# A nanobody interface on a DUF4258 domain

The site on this DUF4258 domain-containing protein from Planctomycetota posed a mixed chemical problem. Hydrophobic strand residues lay beside available backbone groups, charged side chains and a polar helix, so a binder had to cover nonpolar surface without stranding hydrogen-bonding partners.

Target sequence: MQLFQKLKTLVFEERYVIGQHASERLEERGMMEWQAVVGLANGVLLKERLDAQPNPIIEVSQILEDGTRVKAVWSYLGNSGFAKLVTVHYFDEE

Starting nanobody (VHH): QVQLQESGGGLVQAGGSLRLSCAASGNITRNNLMGWYRQAPGKEREFVASITYGGNTNYADSVKGRFTISRDNAKNTVYLQMNSLKPEDTAVYYCAVELFSSESPLGDDDYWGQGTQVTVSS

This is the structural model for those sequences.
Amino acid sequence: MQLFQKLKTLVFEERYVIGQHASERLEERGMMEWQAVVGLANGVLLKERLDAQPNPIIEVSQILEDGTRVKAVWSYLGNSGFAKLVTVHYFDEE
Amino acid sequence: QVQLQESGGGLVQAGGSLRLSCAASGNITRNNLMGWYRQAPGKEREFVASITYGGNTNYADSVKGRFTISRDNAKNTVYLQMNSLKPEDTAVYYCAVELFSSESPLGDDDYWGQGTQVTVSS
């Protein structure tokens, strides 16, 4: 929970980067980066991995503006003090 | 595949100013984070400042209000304006770039410069 709150704070303060992989995953579905970013605030924490390498991560269930559900992976870049959106996974329905 | 070249270091009296530059060359994606770190003799390397491609910054508490990081995206160059220098700021200053690769999404591609010496005399 502590990492989740830290990352939400960083993202609210606009201290984040979008990883290239996450950008590509969003682009595949015509989704904008801001949709994934704003979705973190009301996201549901699924998992926190404080021991992940090279940086700790969270997995968050987020709903994008168009109702699409994703699992977002965010990391904390501890050396620089930024959040990073690592990737998104789409929950396939059909 | 990224090379970093620092410049601007030197000797300055306490209270003075210096401006460091770091030019990055090679294959640099837009989703990057550039920054400055420093290492004094006998101490571990410590964070100084960082800046995103879009201009969002972070500073270590010890330098807030005295140092300003900025970047020129057209030149892939990051700057550190250091004002009100103290003897405690004496260190080798390293430029760093983090790239966020699509092939290794959890990992990072960190590139470091060779460092530039900053010496602040009392």

All structures and binding effects here were computed, and would need confirmation by experiment. Residues were numbered sequentially along each chain, not by an antibody scheme. Each candidate was made from, and compared with, the best design so far, called the template.

## The CDR3 tip and the hydrophobic patch

The first candidate combined S102V and P105H in the binder's CDR3. Ser102 had rested against target Gln20 and His21, while Pro105 met His21 and hydrogen-bonded through its backbone to target Lys84. Judged against the template, the pair conferred greatly diminished predicted binding. No reliable pose emerged. Losing proline's rigidity may have disturbed the loop, but the two effects could not be separated.

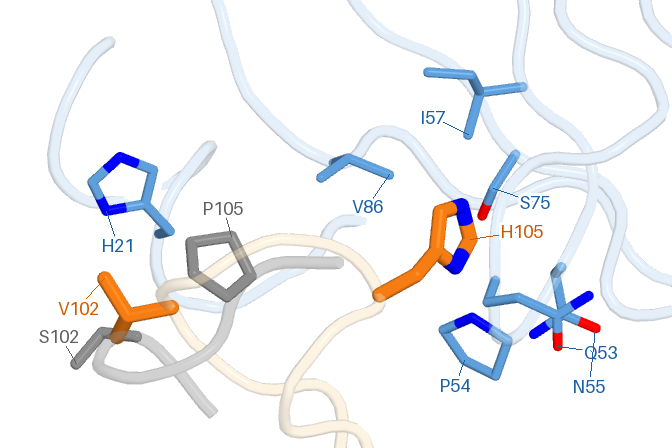
P105H and S102V on the earlier pose near target His21 and Val86, with old side chains gray, new ones orange and target residues blue. Only one of the repeated predictions is pictured each time, with dashes for its possible hydrogen bonds; some don't hold up in repeat predictions, and the text doesn't count them.

L33M and F100W came next. CDR1 Leu33 had contacted target Phe82, and CDR3 Phe100 lay against target Val17, Leu77 and Lys84, sharing a backbone hydrogen bond with Gln20. Bearing these substitutions, the binder was predicted to bind far less strongly, and could not be placed with confidence. Both new residues were hydrophobic, which suggested that shape mattered as well.

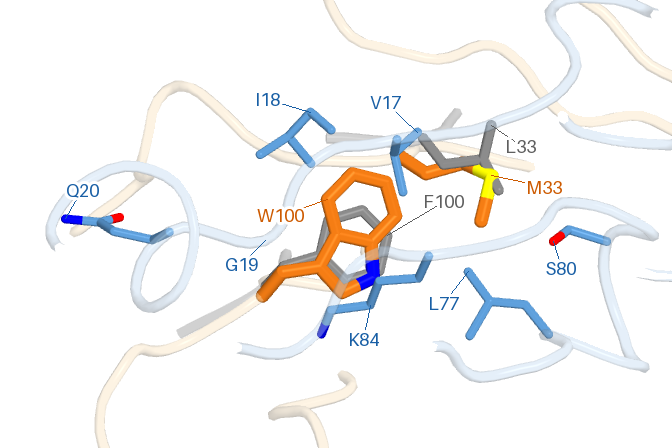
F100W and L33M near target Val17, Leu77 and Lys84.

T52S removed a methyl group from a CDR2 residue touching target Val17 and Phe82. The prediction for this variant was better binding, and it became the template. Ser52 retained only the Phe82 contact, and binder Asn56 reached that ring as Asn58 left it. The smaller side chain probably let CDR2 settle more comfortably.

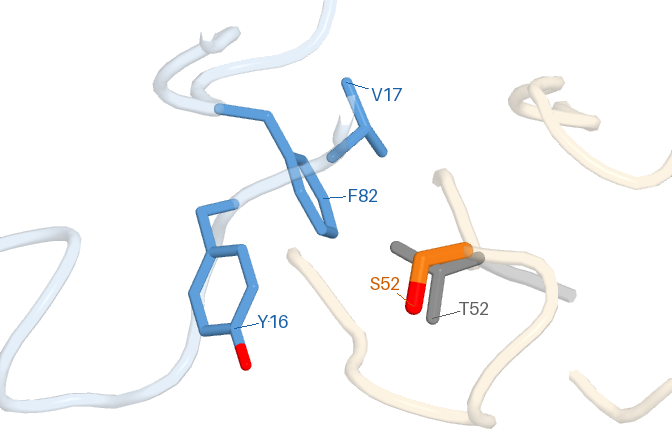
T52S beside target Tyr16, Val17 and Phe82.

## CDR1 and the edges of the site

N31F was paired with N56G. CDR1 Asn31 had lain along target Ile18 to Gln20, hydrogen-bonding to the Ile18 backbone and Ser23. CDR2 Asn56 had touched target Glu14 and Phe82 and bonded to the Glu14 backbone. The variant behaved as an improved binder in the model, and both substitutions were kept. Phe31 made no persistent contact and Gly56 only grazed its former partners, although binder Asn32 took up a bond to the Ile18 backbone. These contacts did not explain the gain.

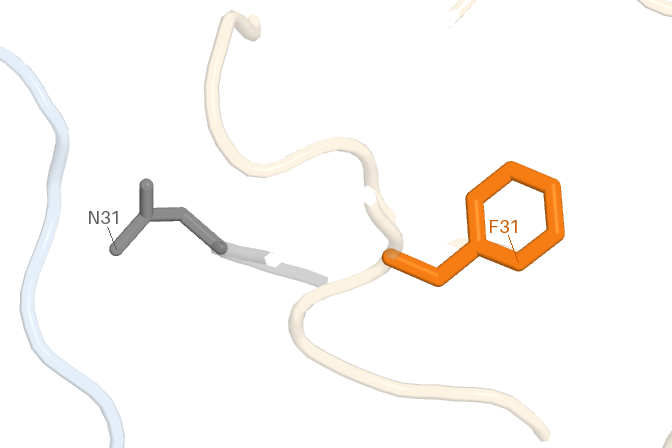
N31F, with the old binder laid onto the new pose and no target residue close enough to draw.

N32S and L106T followed. Asn32 had touched target Val17 besides bonding to Ile18, and CDR3 Leu106 had covered target Pro54, Ile57 and Val86. Owing to this pair, the predicted interaction was reinforced, and both were carried forward. The new residues merely brushed the target. However, binder Arg30 gained a hydrogen bond to target Ser23 and a salt bridge with Glu33, and Phe31 met target Gly19, suggesting that CDR1 had repositioned favorably.

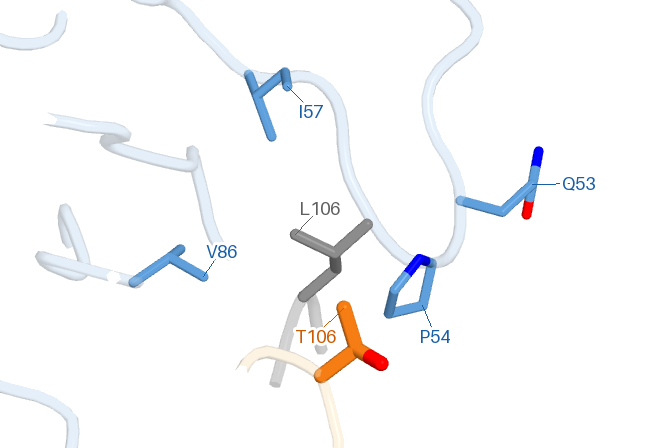
L106T near target Pro54, Ile57 and Val86.

## The CDR3 flank and neighboring loops

T106L and D110E altered a threonine that grazed target Pro54 and an aspartate with no lasting contact. With these substitutions, the modelled association seemed to hold, and the template was retained. Leu106 regained target Val86, binder Gly107 made a backbone bond to target Lys84, and Glu110 skimmed target Asn79. The extra contacts apparently added little.

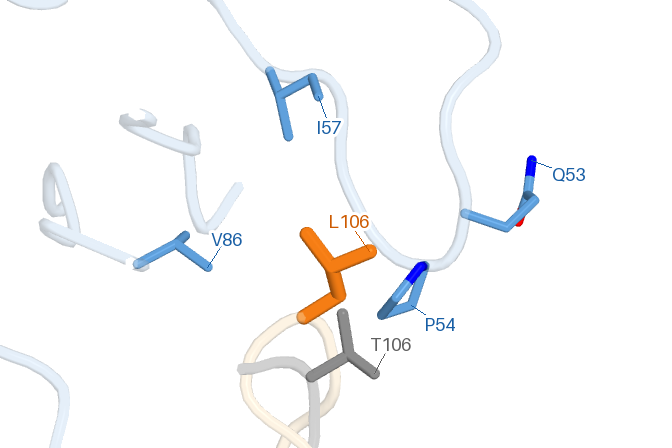
T106L near target Pro54, Ile57 and Val86.

E103V and G107M replaced CDR3 residues that had not consistently engaged the target. Judged against the template, they conferred essentially no change in predicted binding and were not adopted. Neither new side chain found a partner, so the added hydrophobic surface presumably went unused.

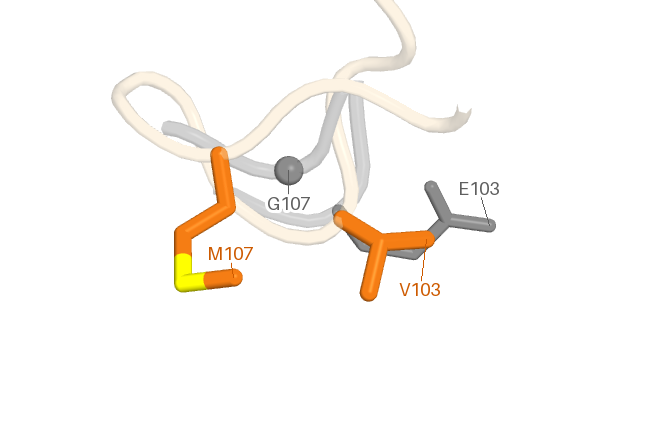
G107M and E103V, with no target residue close enough to draw.

S32N was combined with Y53R. Ser32 had lightly touched target Val17, whereas CDR2 Tyr53 had no stable partner. Bearing both, the binder was expected to bind much less strongly. Asn32 recovered its bond to target Ile18, and Arg53 only skirted Ile18 and Glu33. Binder Glu98 and Phe100 gained contacts, but Arg30 lost target Ser23 and Glu33, and Phe31 lost Gly19. Undoing that CDR1 arrangement plausibly contributed.

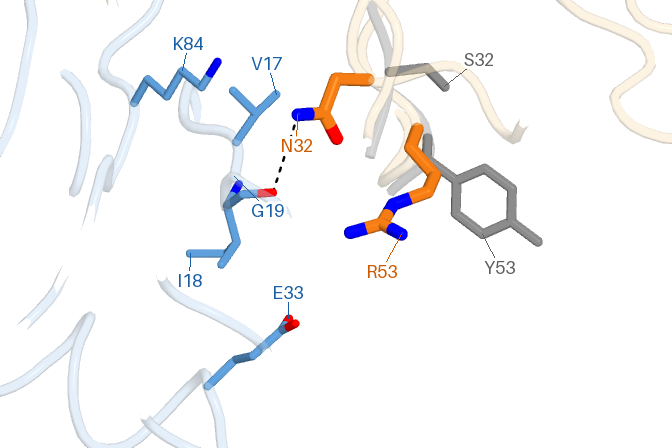
S32N and Y53R near target Val17, Ile18 and Glu33.

S104Y and T106L changed a CDR3 serine with no regular contact and the threonine bordering target Pro54. The prediction here was about the same binding, and the template stood. Tyr104 remained unengaged, while Leu106 again reached target Val86. Position 106 thus seemed tolerant of either residue.

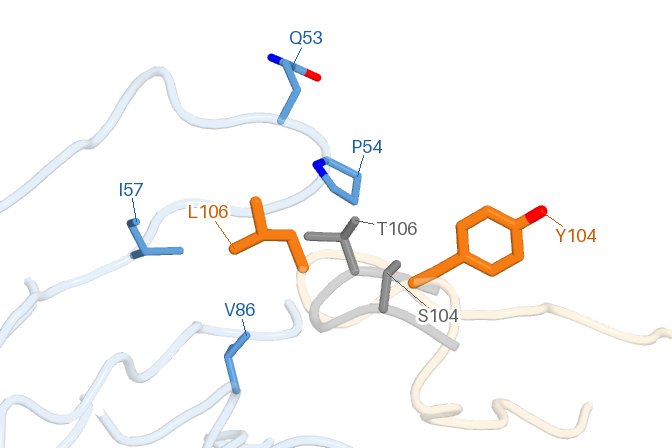
T106L and S104Y with target Pro54, Ile57 and Val86.

S32N was then paired with G107M, replacing the serine at the edge of target Val17 and the unengaged glycine. This variant behaved as a compromised binder in the model. Met107 made glancing contacts, including with target Pro54 and Lys84. Asn32 again bonded to target Ile18 while Arg30 lost its partners, so the two arrangements appeared to compete.

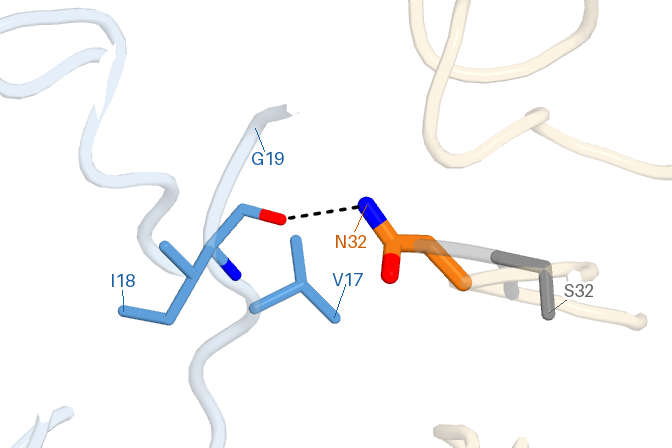
S32N beside target Val17, Ile18 and Gly19.

G107M was also tested alone, at a glycine that had no steady partner. The predicted interaction was undisturbed by it, and the template was kept. Met107 formed no lasting contact. This pointed to Asn32 as the likely liability in the preceding pair.

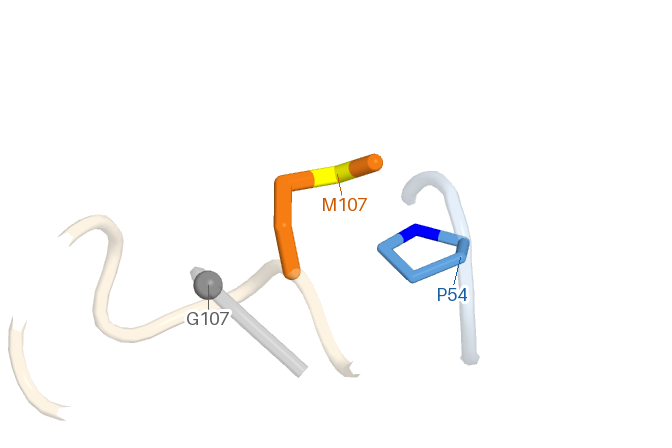
G107M near target Pro54.

## The central strands and the helix

L33K and P105A replaced the leucine against target Val17 and Phe82 and the proline contacting target His21 and Lys84. With these substitutions, the modelled association seemed to deteriorate sharply, leaving no trustworthy pose. A charge on the hydrophobic patch or a more flexible CDR3 could each have been responsible.

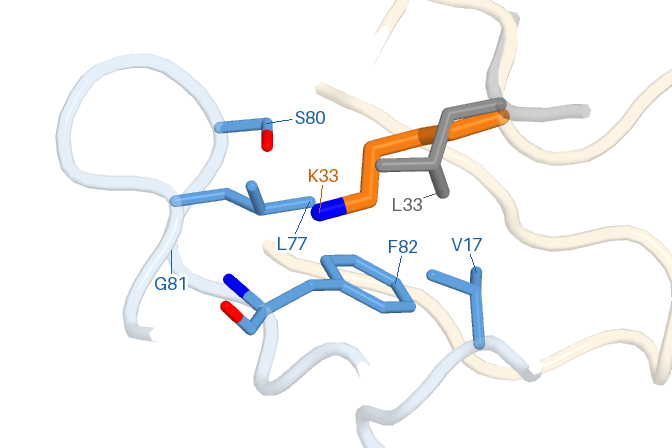
L33K on the earlier pose, near target Val17, Leu77 and Phe82.

F31N reverted a ring that by now lay along target Gly19, Gln20 and Ser23. Judged against the template, it conferred diminished predicted binding. Asn31 hydrogen-bonded to the target's Ile18 backbone and Ser23, but binder Arg30 lost its own bond to Ser23. Aromatic coverage seemed to suit this spot better than polar bonds, which must compete with water.

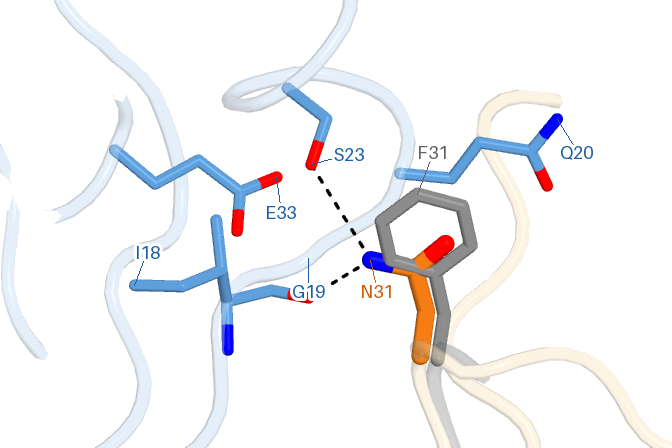
F31N near target Ile18, Gly19, Gln20 and Ser23.

F31S removed the same ring, while S50L replaced a CDR2 serine bonded to the backbone of target Ser80. Bearing both, the binder was predicted to bind less strongly. Ser31 bonded to the target's Ile18 and Gln20 backbone. Leu50 touched Ser80 but had no hydroxyl to offer, and binder Phe47 and Glu98 lost their hold on that residue. Either substitution could have been costly.

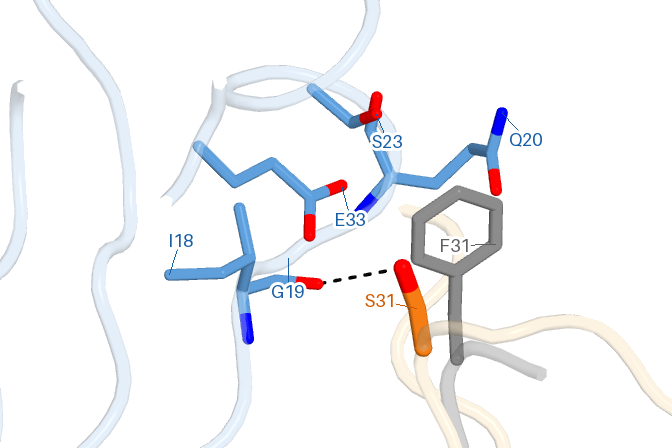
F31S near target Ile18, Gly19 and Gln20.

S101D and S102Y altered adjacent CDR3 serines, the first grazing target Gln20 and His21 and the second resting on Gln20. The prediction for this variant was worse binding. Asp101 skimmed Gln20 and Tyr102 lay against it, but binder Pro105 lost target His21 and Lys84. Added bulk or charge may have displaced the loop.

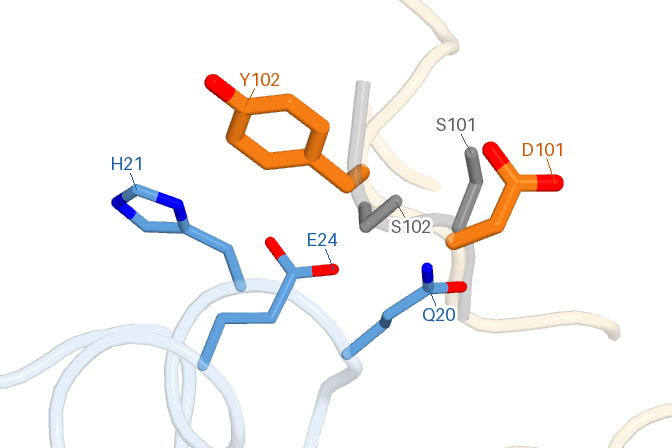
S102Y and S101D near target Gln20, His21 and Glu24.

D110E alone lengthened a CDR3 side chain that had no consistent contact. The variant behaved, in the model, as a binder equivalent to the template and was not adopted. Glu110 kept the charge and only brushed target Asn79, probably too lightly to matter.

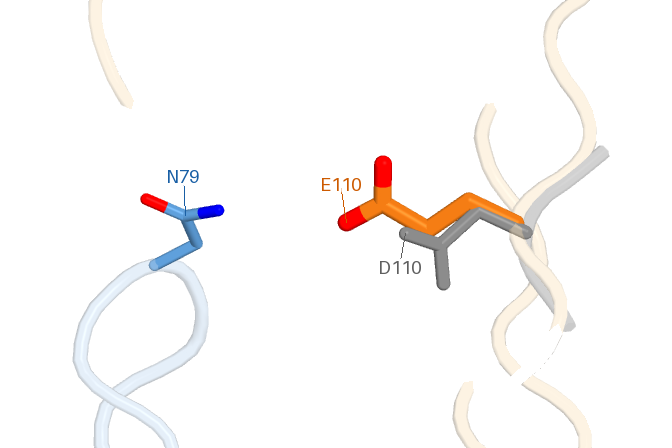
D110E near target Asn79.

L33V and N58G were made together. Leu33 had covered target Val17 and Phe82, while CDR2 Asn58 lay against target Arg15 and Phe82 and hydrogen-bonded to Arg15 and the Ser80 backbone. Owing to this pair, the predicted interaction was undermined. Val33 kept both partners, whereas Gly58 lost its hydrogen bonds, making N58G the likelier, though unproven, cause.

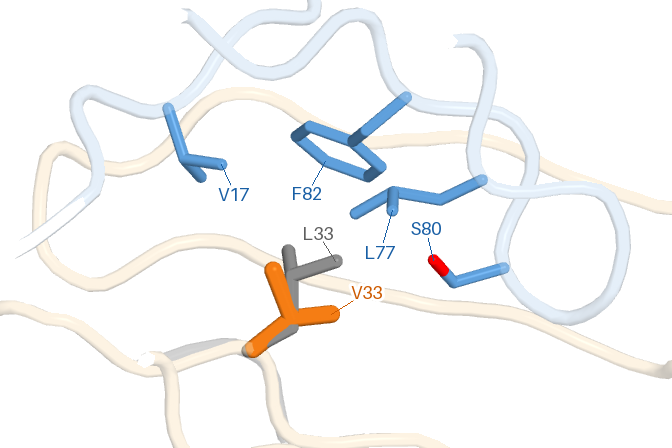
L33V near target Val17, Leu77 and Phe82.

S52H put an imidazole ring in place of the serine against target Phe82. With it, the modelled association seemed to deteriorate severely, and no dependable pose was found. Since serine had also outperformed threonine, space at this position was probably tight.

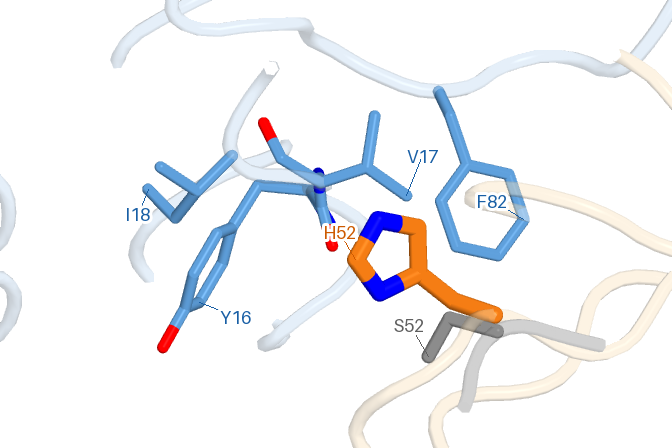
S52H on the earlier pose, near target Tyr16, Val17 and Phe82.

## The interface as a whole

The best design carried N31F, N32S, T52S, N56G and L106T. It was predicted to bind far better than the starting nanobody, with a confidently modelled interface.

Final sequence: QVQLQESGGGLVQAGGSLRLSCAASGNITRFSLMGWYRQAPGKEREFVASISYGGGTNYADSVKGRFTISRDNAKNTVYLQMNSLKPEDTAVYYCAVELFSSESPTGDDDYWGQGTQVTVSS

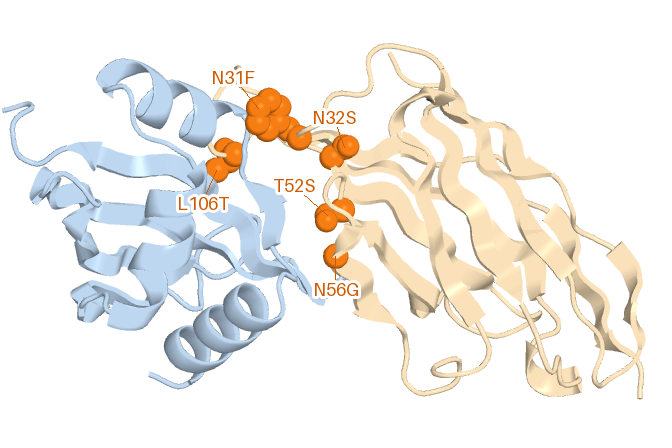
The final complex, with the target pale blue, the binder pale orange and side chains differing from the start as orange spheres.

The predictions favored covering the target's Val17, Leu77 and Phe82 with well-fitted hydrophobic residues, here binder Leu33 and Phe100, with a small serine at position 52. Around this patch, binder Ser50, Asn58 and Glu98 hydrogen-bonded to target Ser80, and Asn58 also to Arg15. In CDR1, the preferred arrangement set an aromatic Phe31 along target Gly19, Gln20 and Ser23, beside a small Ser32, with Arg30 reaching target Ser23 and Glu33. In CDR3, Ser102 and Pro105 met the target's Gln20 and His21, respectively, and Asp108 paired with target Lys84.

The models disfavored bulk at binder position 52 and asparagine at 31 or 32, despite its hydrogen bonds. Replacing Leu33, Ser50, Asn58, Phe100, Ser101, Ser102 or Pro105 also looked risky, although these were changed only in pairs. The substitutions tried at 103, 104, 107 and 110, like restoring leucine at 106, offered no predicted benefit.